Redesigning a nanobody against a DUF1638 protein

The target is a bacterial DUF1638 domain-containing protein: MLRLKVIACDVLRREISYLSSRSPCYVDTTFLPQGLHENPDKLRAFLAEEIEKANGSFPYQLFEKKISYDYIILAYGLCDNSIVGLKSLNIPLAVPKAHDCITMILGSKERYTELFNEYPGTFWYSRGWIERSLQPGKERYEITYKSYVDKYGDDNAEYLMEMEQGWFKSYNRAFFINWECLGNSDFYRSFTKESADYLKWNFSEEQGSPSLLEKMLKGEFNESEVLIVPPGKAIAPSFDTEIIRQE

The starting nanobody, numbered sequentially along its chain, is: DVQLVESGGGLVNPGGSLRLSCAASGRISPRTITGWFRQAPGKEREFVVAINGLGNTVDAVSLEGRFTISRDNAKNTVYLQINSLRPEDTAVYYCASREIPLSLKSEDNVPEFYWGQGTLVTVSS

Predicted structure:
Amino acid sequence: MLRLKVIACDVLRREISYLSSRSPCYVDTTFLPQGLHENPDKLRAFLAEEIEKANGSFPYQLFEKKISYDYIILAYGLCDNSIVGLKSLNIPLAVPKAHDCITMILGSKERYTELFNEYPGTFWYSRGWIERSLQPGKERYEITYKSYVDKYGDDNAEYLMEMEQGWFKSYNRAFFINWECLGNSDFYRSFTKESADYLKWNFSEEQGSPSLLEKMLKGEFNESEVLIVPPGKAIAPSFDTEIIRQE
Amino acid sequence: DVQLVESGGGLVNPGGSLRLSCAASGRISPRTITGWFRQAPGKEREFVVAINGLGNTVDAVSLEGRFTISRDNAKNTVYLQINSLRPEDTAVYYCASREIPLSLKSEDNVPEFYWGQGTLVTVSS
Repeated sequence: MLRLKVIACDVLRREISYLSSRSPCYVDTTFLPQGLHENPDKLRAFLAEEIEKANGSFPYQLFEKKISYDYIILAYGLCDNSIVGLKSLNIPLAVPKAHDCITMILGSKERYTELFNEYPGTFWYSRGWIERSLQPGKERYEITYKSYVDKYGDDNAEYLMEMEQGWFKSYNRAFFINWECLGNSDFYRSFTKESADYLKWNFSEEQGSPSLLEKMLKGEFNESEVLIVPPGKAIAPSFDTEIIRQE
Repeated sequence: DVQLVESGGGLVNPGGSLRLSCAASGRISPRTITGWFRQAPGKEREFVVAINGLGNTVDAVSLEGRFTISRDNAKNTVYLQINSLRPEDTAVYYCASREIPLSLKSEDNVPEFYWGQGTLVTVSS
């Protein structure tokens, strides 16, 4: 039985928890707060710390036997080079060949590229993004507006909100990536449709594929989809269709 | 963290023009909003004009288009061109900047503006 340590963004909580419960492997997961990818240096530091902890010990010792994880799974994409330079001292890393979390939810870097090219101006929605952040929409508008009124007064708030809305005009599509197996899809679909209507954006939905993450959480590392980084080696960008390499 | 340094304030005659500068340190992205506020003696600080990293602008309607904002990305500097100056335009002008997050974490995490020190514009009466 493989022992896997998963380090993932909290926006993947539902997807990873579902797949972990169905894995034949021993799976421990640490979720990091969403939004860290907006600061690559900070994300890299958090990931390095969790990798070091996983190298230190398995959380439960069985008698006098020393037990360690067999792999550390970094459920992160390249994320603006946030993962570049990460290495593990003793335990190999398994890293999906993906640009970001959206690629992992879709389950295909090829499908991500098709959608990105077909629908420029897409804002992505998923269960985790909806639950763990204020996505563009009515609620976000109201909370931001209230904050501006409280801090700057009614008149100033109106101008600040107009500037905020101007930023969203660079987008024109709310795109829901669904995993039907997670249940309650109508809630998240309706949320995304309501956001699109409010922002005067188009609505789209795609069924994501759990296949990539499922295989990783089973310890099944296909070379075309997953990079294995041996102890002491570092993650690097490959600047091709492989996205990342080890060096 | 962003540092903002305003310059270009001074004494001007009514009907004159003035150009203020706001030099920023730190990263500029399409989500970066930089703008100008002003505060006359005994008054609340009021919005004047703002620009984002894409060049979209918003200006206060009451100022009748006399205030124009522009950005020089190579110098990481935002300018405020003030035309047809009036005595009521006398104020301390503040540069302010923030980045719009892709997603907010909670209602209490709406980012605050970083503020410059201000530059005084005096229009003689």

All structures and outcomes here are computed predictions, and none has been measured in the lab.

The first mutant, p.Asn56Tyr/p.Ser106Arg, is expected to be a stronger binder. Both original side chains only graze the target. In CDR2, Tyr56 now rests against target Gly166 and Lys169, hydrogen-bonding to the lysine. In CDR3, the long, positive Arg106 reaches the target's Ile130 backbone, lies against Leu134 and forms a salt bridge with Glu139. Either substitution could explain the gain, and the pair becomes the current lead.

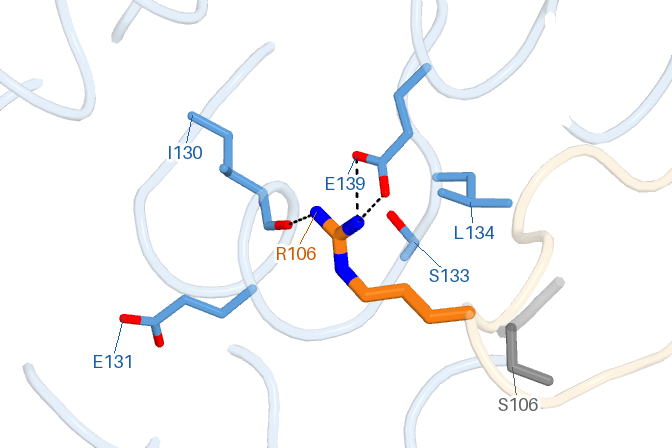
Binder p.Ser106Arg, old side chain gray and new orange, with target Ile130, Leu134 and Glu139 in blue. The close-ups each come from a single predicted structure, whose polar contacts are dashed; only those that persist from model to model count as bonds in the text.

With p.Leu54Phe/p.Val58Thr, the modelled interface deteriorates sharply. Both sit in CDR2: Phe54 adds packing against target Trp167 and Ser170, while Thr58 keeps valine's contacts with target Tyr159, Glu162 and Met163. A hydroxyl may be costly in that largely hydrophobic patch, or the new ring may fit awkwardly. Neither is kept.

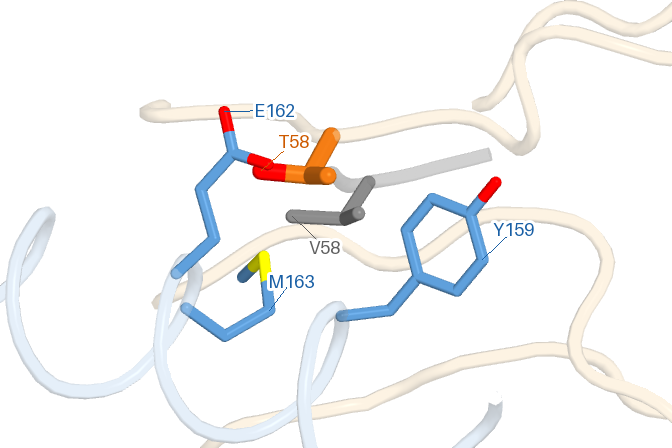
Binder p.Val58Thr with target Tyr159, Glu162 and Met163.

Next, p.Asp59Gln/p.Ile100Val leaves predicted binding about the same. CDR2 position 59 only brushes target Tyr159 either way. In CDR3, the shorter Val100 holds target Glu164 but loses Trp167, and binder Tyr56 drops its hydrogen bond, apparently at little cost. The current lead stands.

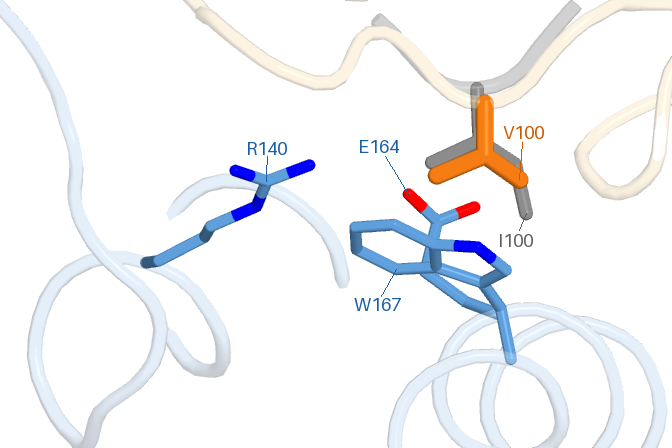
Binder p.Ile100Val with target Arg140, Glu164 and Trp167.

The mutant p.Tyr56His/p.Leu102Phe is computed to be neutral and is set aside. His56 keeps target Gly166 but gives up Lys169. In CDR3, Phe102 reproduces leucine's packing against target Phe123 and Trp167 and its backbone hydrogen bond to Arg140, suggesting that this aromatic patch accepts different hydrophobic shapes.

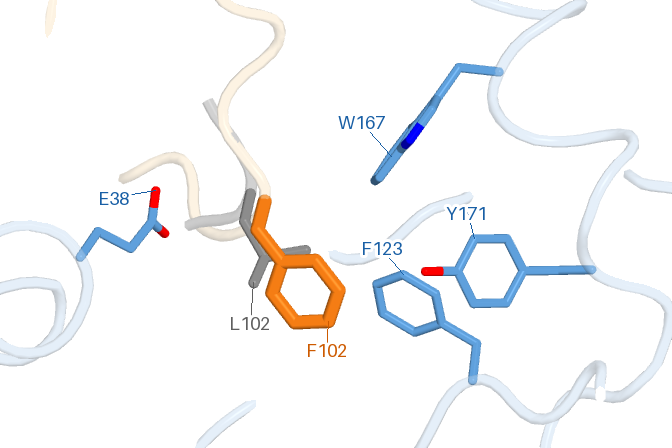
Binder p.Leu102Phe with target Phe123, Trp167 and Tyr171.

For p.Leu54Trp/p.Arg106Leu, the result is a predicted loss. Trp54, like leucine before it, hardly engages the target. Leu106 lies against target Ser133 and Leu134 but cannot make arginine's bonds to Ile130 and Glu139. Those bonds need not be the cause, since an aromatic ring at binder position 54 again accompanies a setback. The current lead stays.

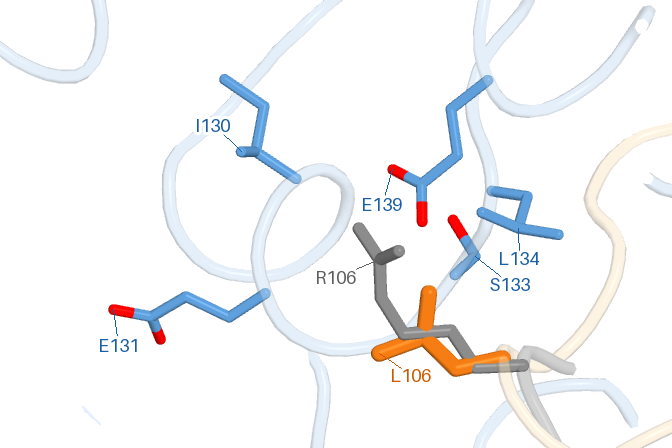
Binder p.Arg106Leu with target Ile130, Ser133, Leu134 and Glu139.

The p.Tyr56Gly/p.Ile100Leu mutant is expected to be a weaker binder and is dropped. Glycine has no side chain to cover target Gly166 and Lys169, and framework Phe47 loses target Leu160. Leu100 retains isoleucine's contacts with target Glu164 and Trp167, so the missing ring seems the likelier cause.

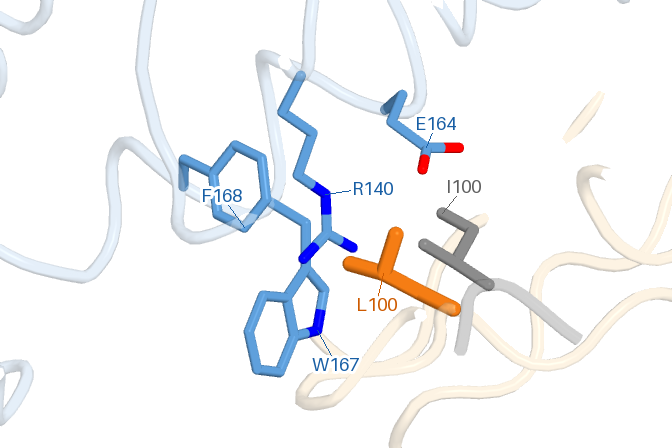
Binder p.Ile100Leu with target Glu164 and Trp167.

With p.Pro30Asp/p.Leu104Pro, the modelled interface improves. Asp30 in CDR1 remains peripheral. Pro104 in CDR3 keeps the backbone-to-backbone hydrogen bond with target Leu134 and adds packing against Arg140. Nearby, binder Ser103 gains hydrogen bonds to target Gln34 and Gln135, and binder Asn109 meets Leu134, although binder Arg31 and Tyr56 each lose a polar contact. Proline's rigid ring may hold the loop in a useful shape. Both substitutions join the current lead.

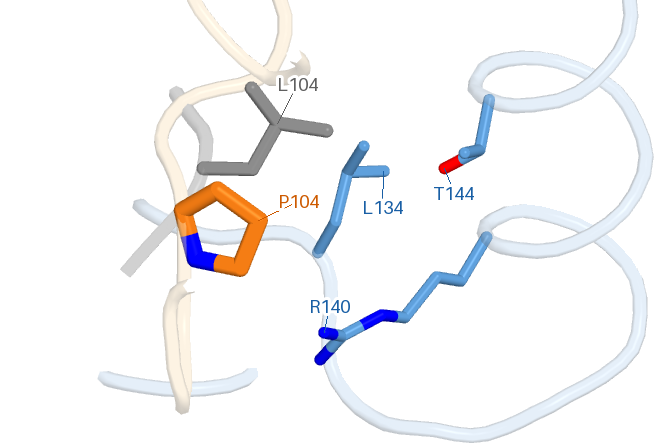
Binder p.Leu104Pro with target Leu134, Arg140 and Thr144.

The CDR3 pair p.Arg106Lys/p.Asn109His makes no clear predicted difference. Lysine, also positive, preserves the salt bridge to target Glu139 and the bond to Ile130, but not that to Glu131. His109 hydrogen-bonds to target Thr144 instead of Ser147. These look like even trades, and neither is adopted.

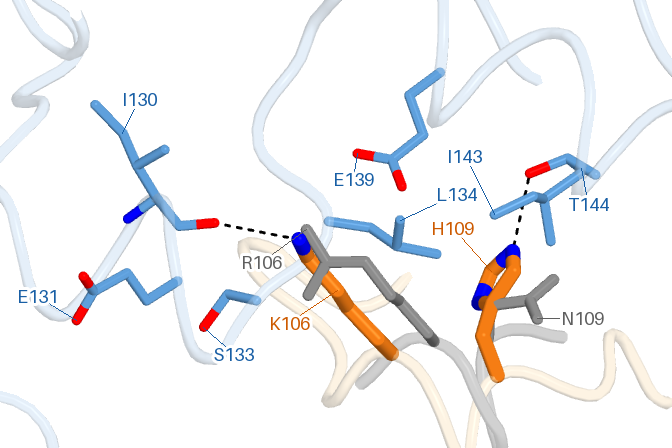
Binder p.Arg106Lys/p.Asn109His with target Ile130, Leu134, Glu139 and Thr144.

After p.Ile51Leu/p.Ser103Gly, the modelled interface is about as good as before. CDR2 position 51 stays marginal. Gly103 gives up target Trp129 and Gln135, but its backbone bonds to Glu38 as well as Gln34, perhaps compensating. Elsewhere, binder Tyr56 regains its hydrogen bond while binder Arg98 loses its salt bridge. The current lead is unchanged.

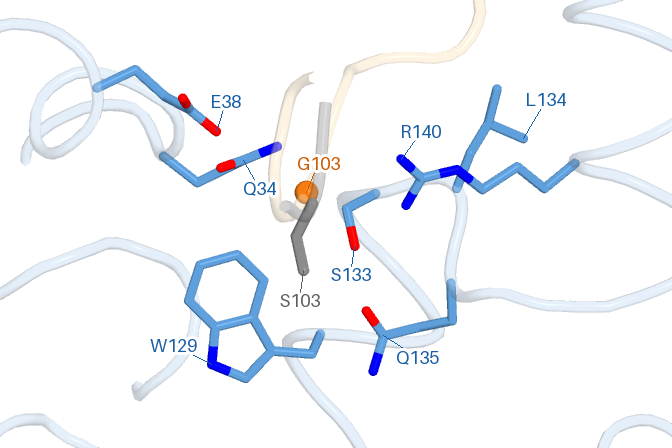
Binder p.Ser103Gly with target Gln34, Glu38, Trp129 and Gln135.

The mutant p.Arg106Leu/p.Val110Ile is predicted to bind much like the current lead, which remains in place. Leu106 exchanges arginine's polar network for packing against target Ile143. Ile110 lets go of target Ser147, Tyr148 and Lys151, but binder Pro111 takes over the first two. The salt bridge to target Glu139 thus appears dispensable here.

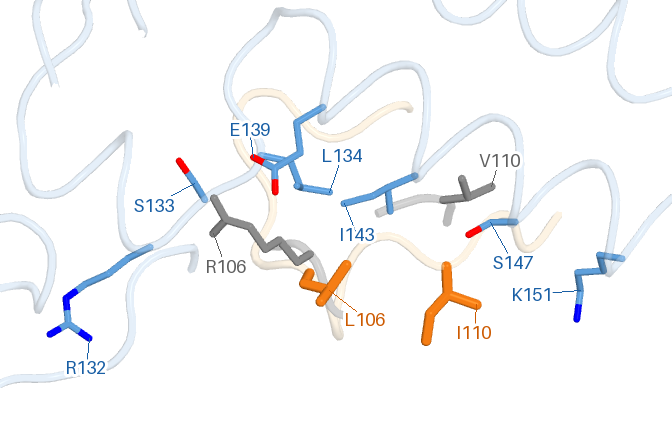
Binder p.Arg106Leu/p.Val110Ile with target Glu139, Ile143, Ser147 and Lys151.

The combination p.Pro104Leu/p.Asn109Gly is computed to be unfavorable and is discarded. Leu104 keeps proline's partners, but Gly109 loses target Leu134 and Ser147, and binder Ser103 loses its bond to target Gln135. Removing a proline while adding a glycine may leave CDR3 too flexible.

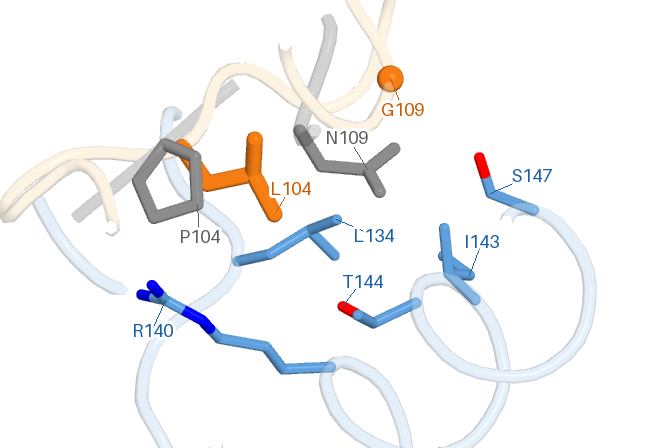
Binder p.Pro104Leu/p.Asn109Gly with target Leu134, Arg140 and Ser147.

With p.Asp59Phe/p.Val110Leu, predicted binding holds steady. Even a large ring at position 59 only skims target Tyr159. Leu110 leans on target Lys151 in place of valine's backbone bond there and its packing against Ser147 and Tyr148. New contacts elsewhere, including binder Arg106 with target Arg132, may offset this. Neither substitution is retained.

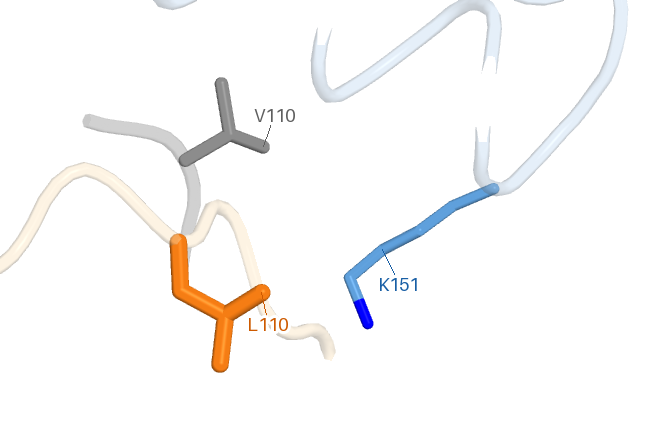
Binder p.Val110Leu with target Lys151, the old binder laid onto the new pose.

For p.Lys105Ser/p.Asn109Gly, the computed effect is neutral, leaving the current lead as it is. Ser105 in CDR3 is as loosely engaged as lysine was. Gly109 again loses target Leu134 and Ser147, while binder Arg106 gains contacts with target Arg132. Tolerance of glycine here points toward proline's removal as the cause of the earlier loss.

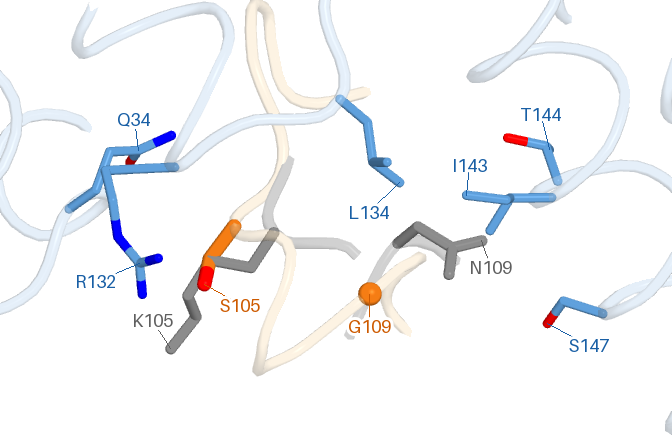
Binder p.Lys105Ser/p.Asn109Gly with target Gln34, Arg132, Leu134 and Ser147.

Next comes p.Ser103Tyr/p.Pro104Leu, a predicted loss. Bulky Tyr103 lies against target Trp129 and Ser133 but forfeits serine's hydrogen bonds to Gln34 and Gln135. Leu104 loses target Arg140, and binder Asn109 disengages. This again suggests that proline supports the loop, though tyrosine may share the blame. Both are left behind.

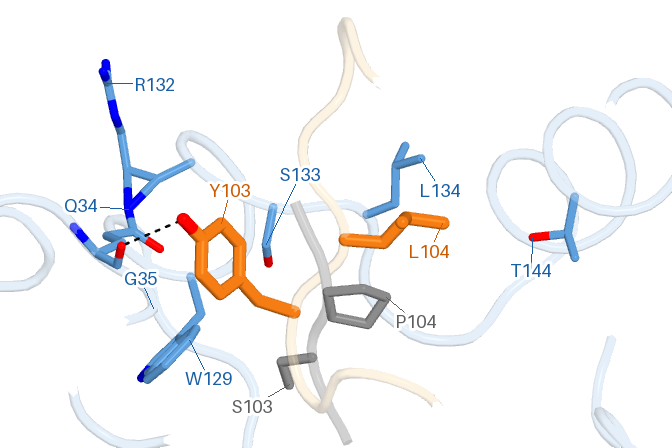
Binder p.Ser103Tyr/p.Pro104Leu with target Gln34, Trp129, Ser133 and Leu134.

The mutant p.Ile100Val/p.Lys105Ser is computed to be favorable and becomes the current lead. This time Val100 keeps both target Glu164 and Trp167, and the small Ser105 settles against Gln34. Binder Arg106 adds a backbone bond to target Arg132 and packing against Arg132 and Ser133, while binder Asn109 and Val110 lose contacts. Each substitution appeared earlier in a neutral pair, so the benefit may depend on the surrounding loop.

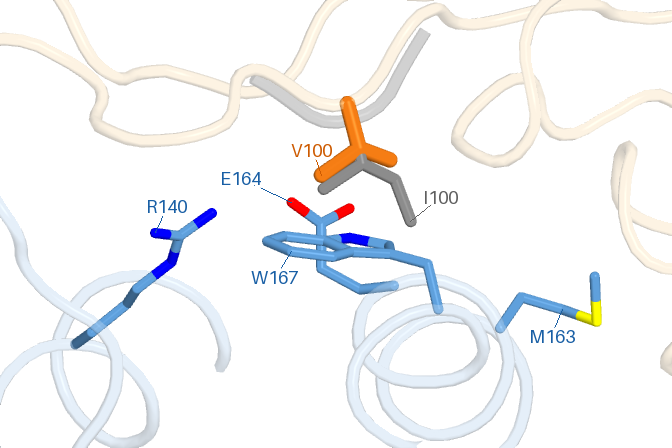
Binder p.Ile100Val with target Met163, Glu164 and Trp167.

With p.Leu102Met/p.Pro111Ala, both in CDR3, the modelled interface neither clearly improves nor deteriorates. The flexible, hydrophobic Met102 covers target Phe123 and Trp167 as leucine does, and its backbone hydrogen-bonds to target Glu38 as well as Arg140. The smaller Ala111 keeps target Tyr148 but loses Ser147. The aromatic patch again seems to accept more than one hydrophobic shape, and neither substitution is carried forward.

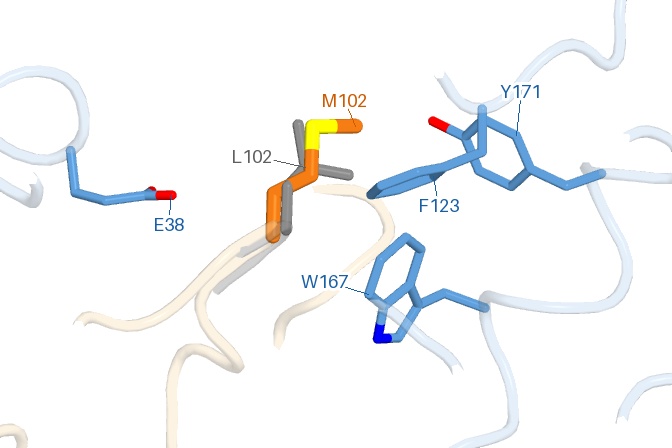
Binder p.Leu102Met with target Glu38, Phe123, Trp167 and Tyr171.

The best design overall carries p.Pro30Asp/p.Asn56Tyr/p.Ile100Val/p.Leu104Pro/p.Lys105Ser/p.Ser106Arg. It is expected to be a much stronger binder than the start, and its interface is modelled with confidence.

Its sequence is: DVQLVESGGGLVNPGGSLRLSCAASGRISDRTITGWFRQAPGKEREFVVAINGLGYTVDAVSLEGRFTISRDNAKNTVYLQINSLRPEDTAVYYCASREVPLSPSREDNVPEFYWGQGTLVTVSS

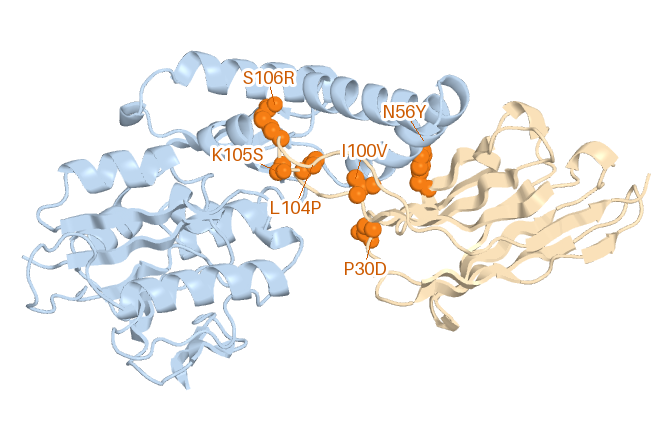
The final complex, target pale blue and binder pale orange, with side chains that differ from the start as orange spheres.

Against this target, the predictions favor hydrophobic cover for the helical surface bearing Tyr159, Leu160, Met163 and Trp167, supplied by binder Ile33, Phe37, Phe47, Val58 and Val100. Binder position 102 suits a sizeable hydrophobic side chain against target Phe123 and Trp167, and position 56 seems to prefer a ring over target Gly166. Binder Arg98 and Glu112 provide opposite charges for target Glu164 and Lys151, though neither is varied.

Around target Leu134, the predictions favor a CDR3 with small residues at 103 and 105 flanking proline at 104. Arginine at 106 offers hydrogen bonds and a partner for target Glu139, but is replaceable, and binder positions 59, 109 and 110 also appear tolerant. The changes to avoid, each inferred from paired substitutions, are aromatics at 54, glycine at 56, threonine at 58, tyrosine at 103 and a return to leucine at 104.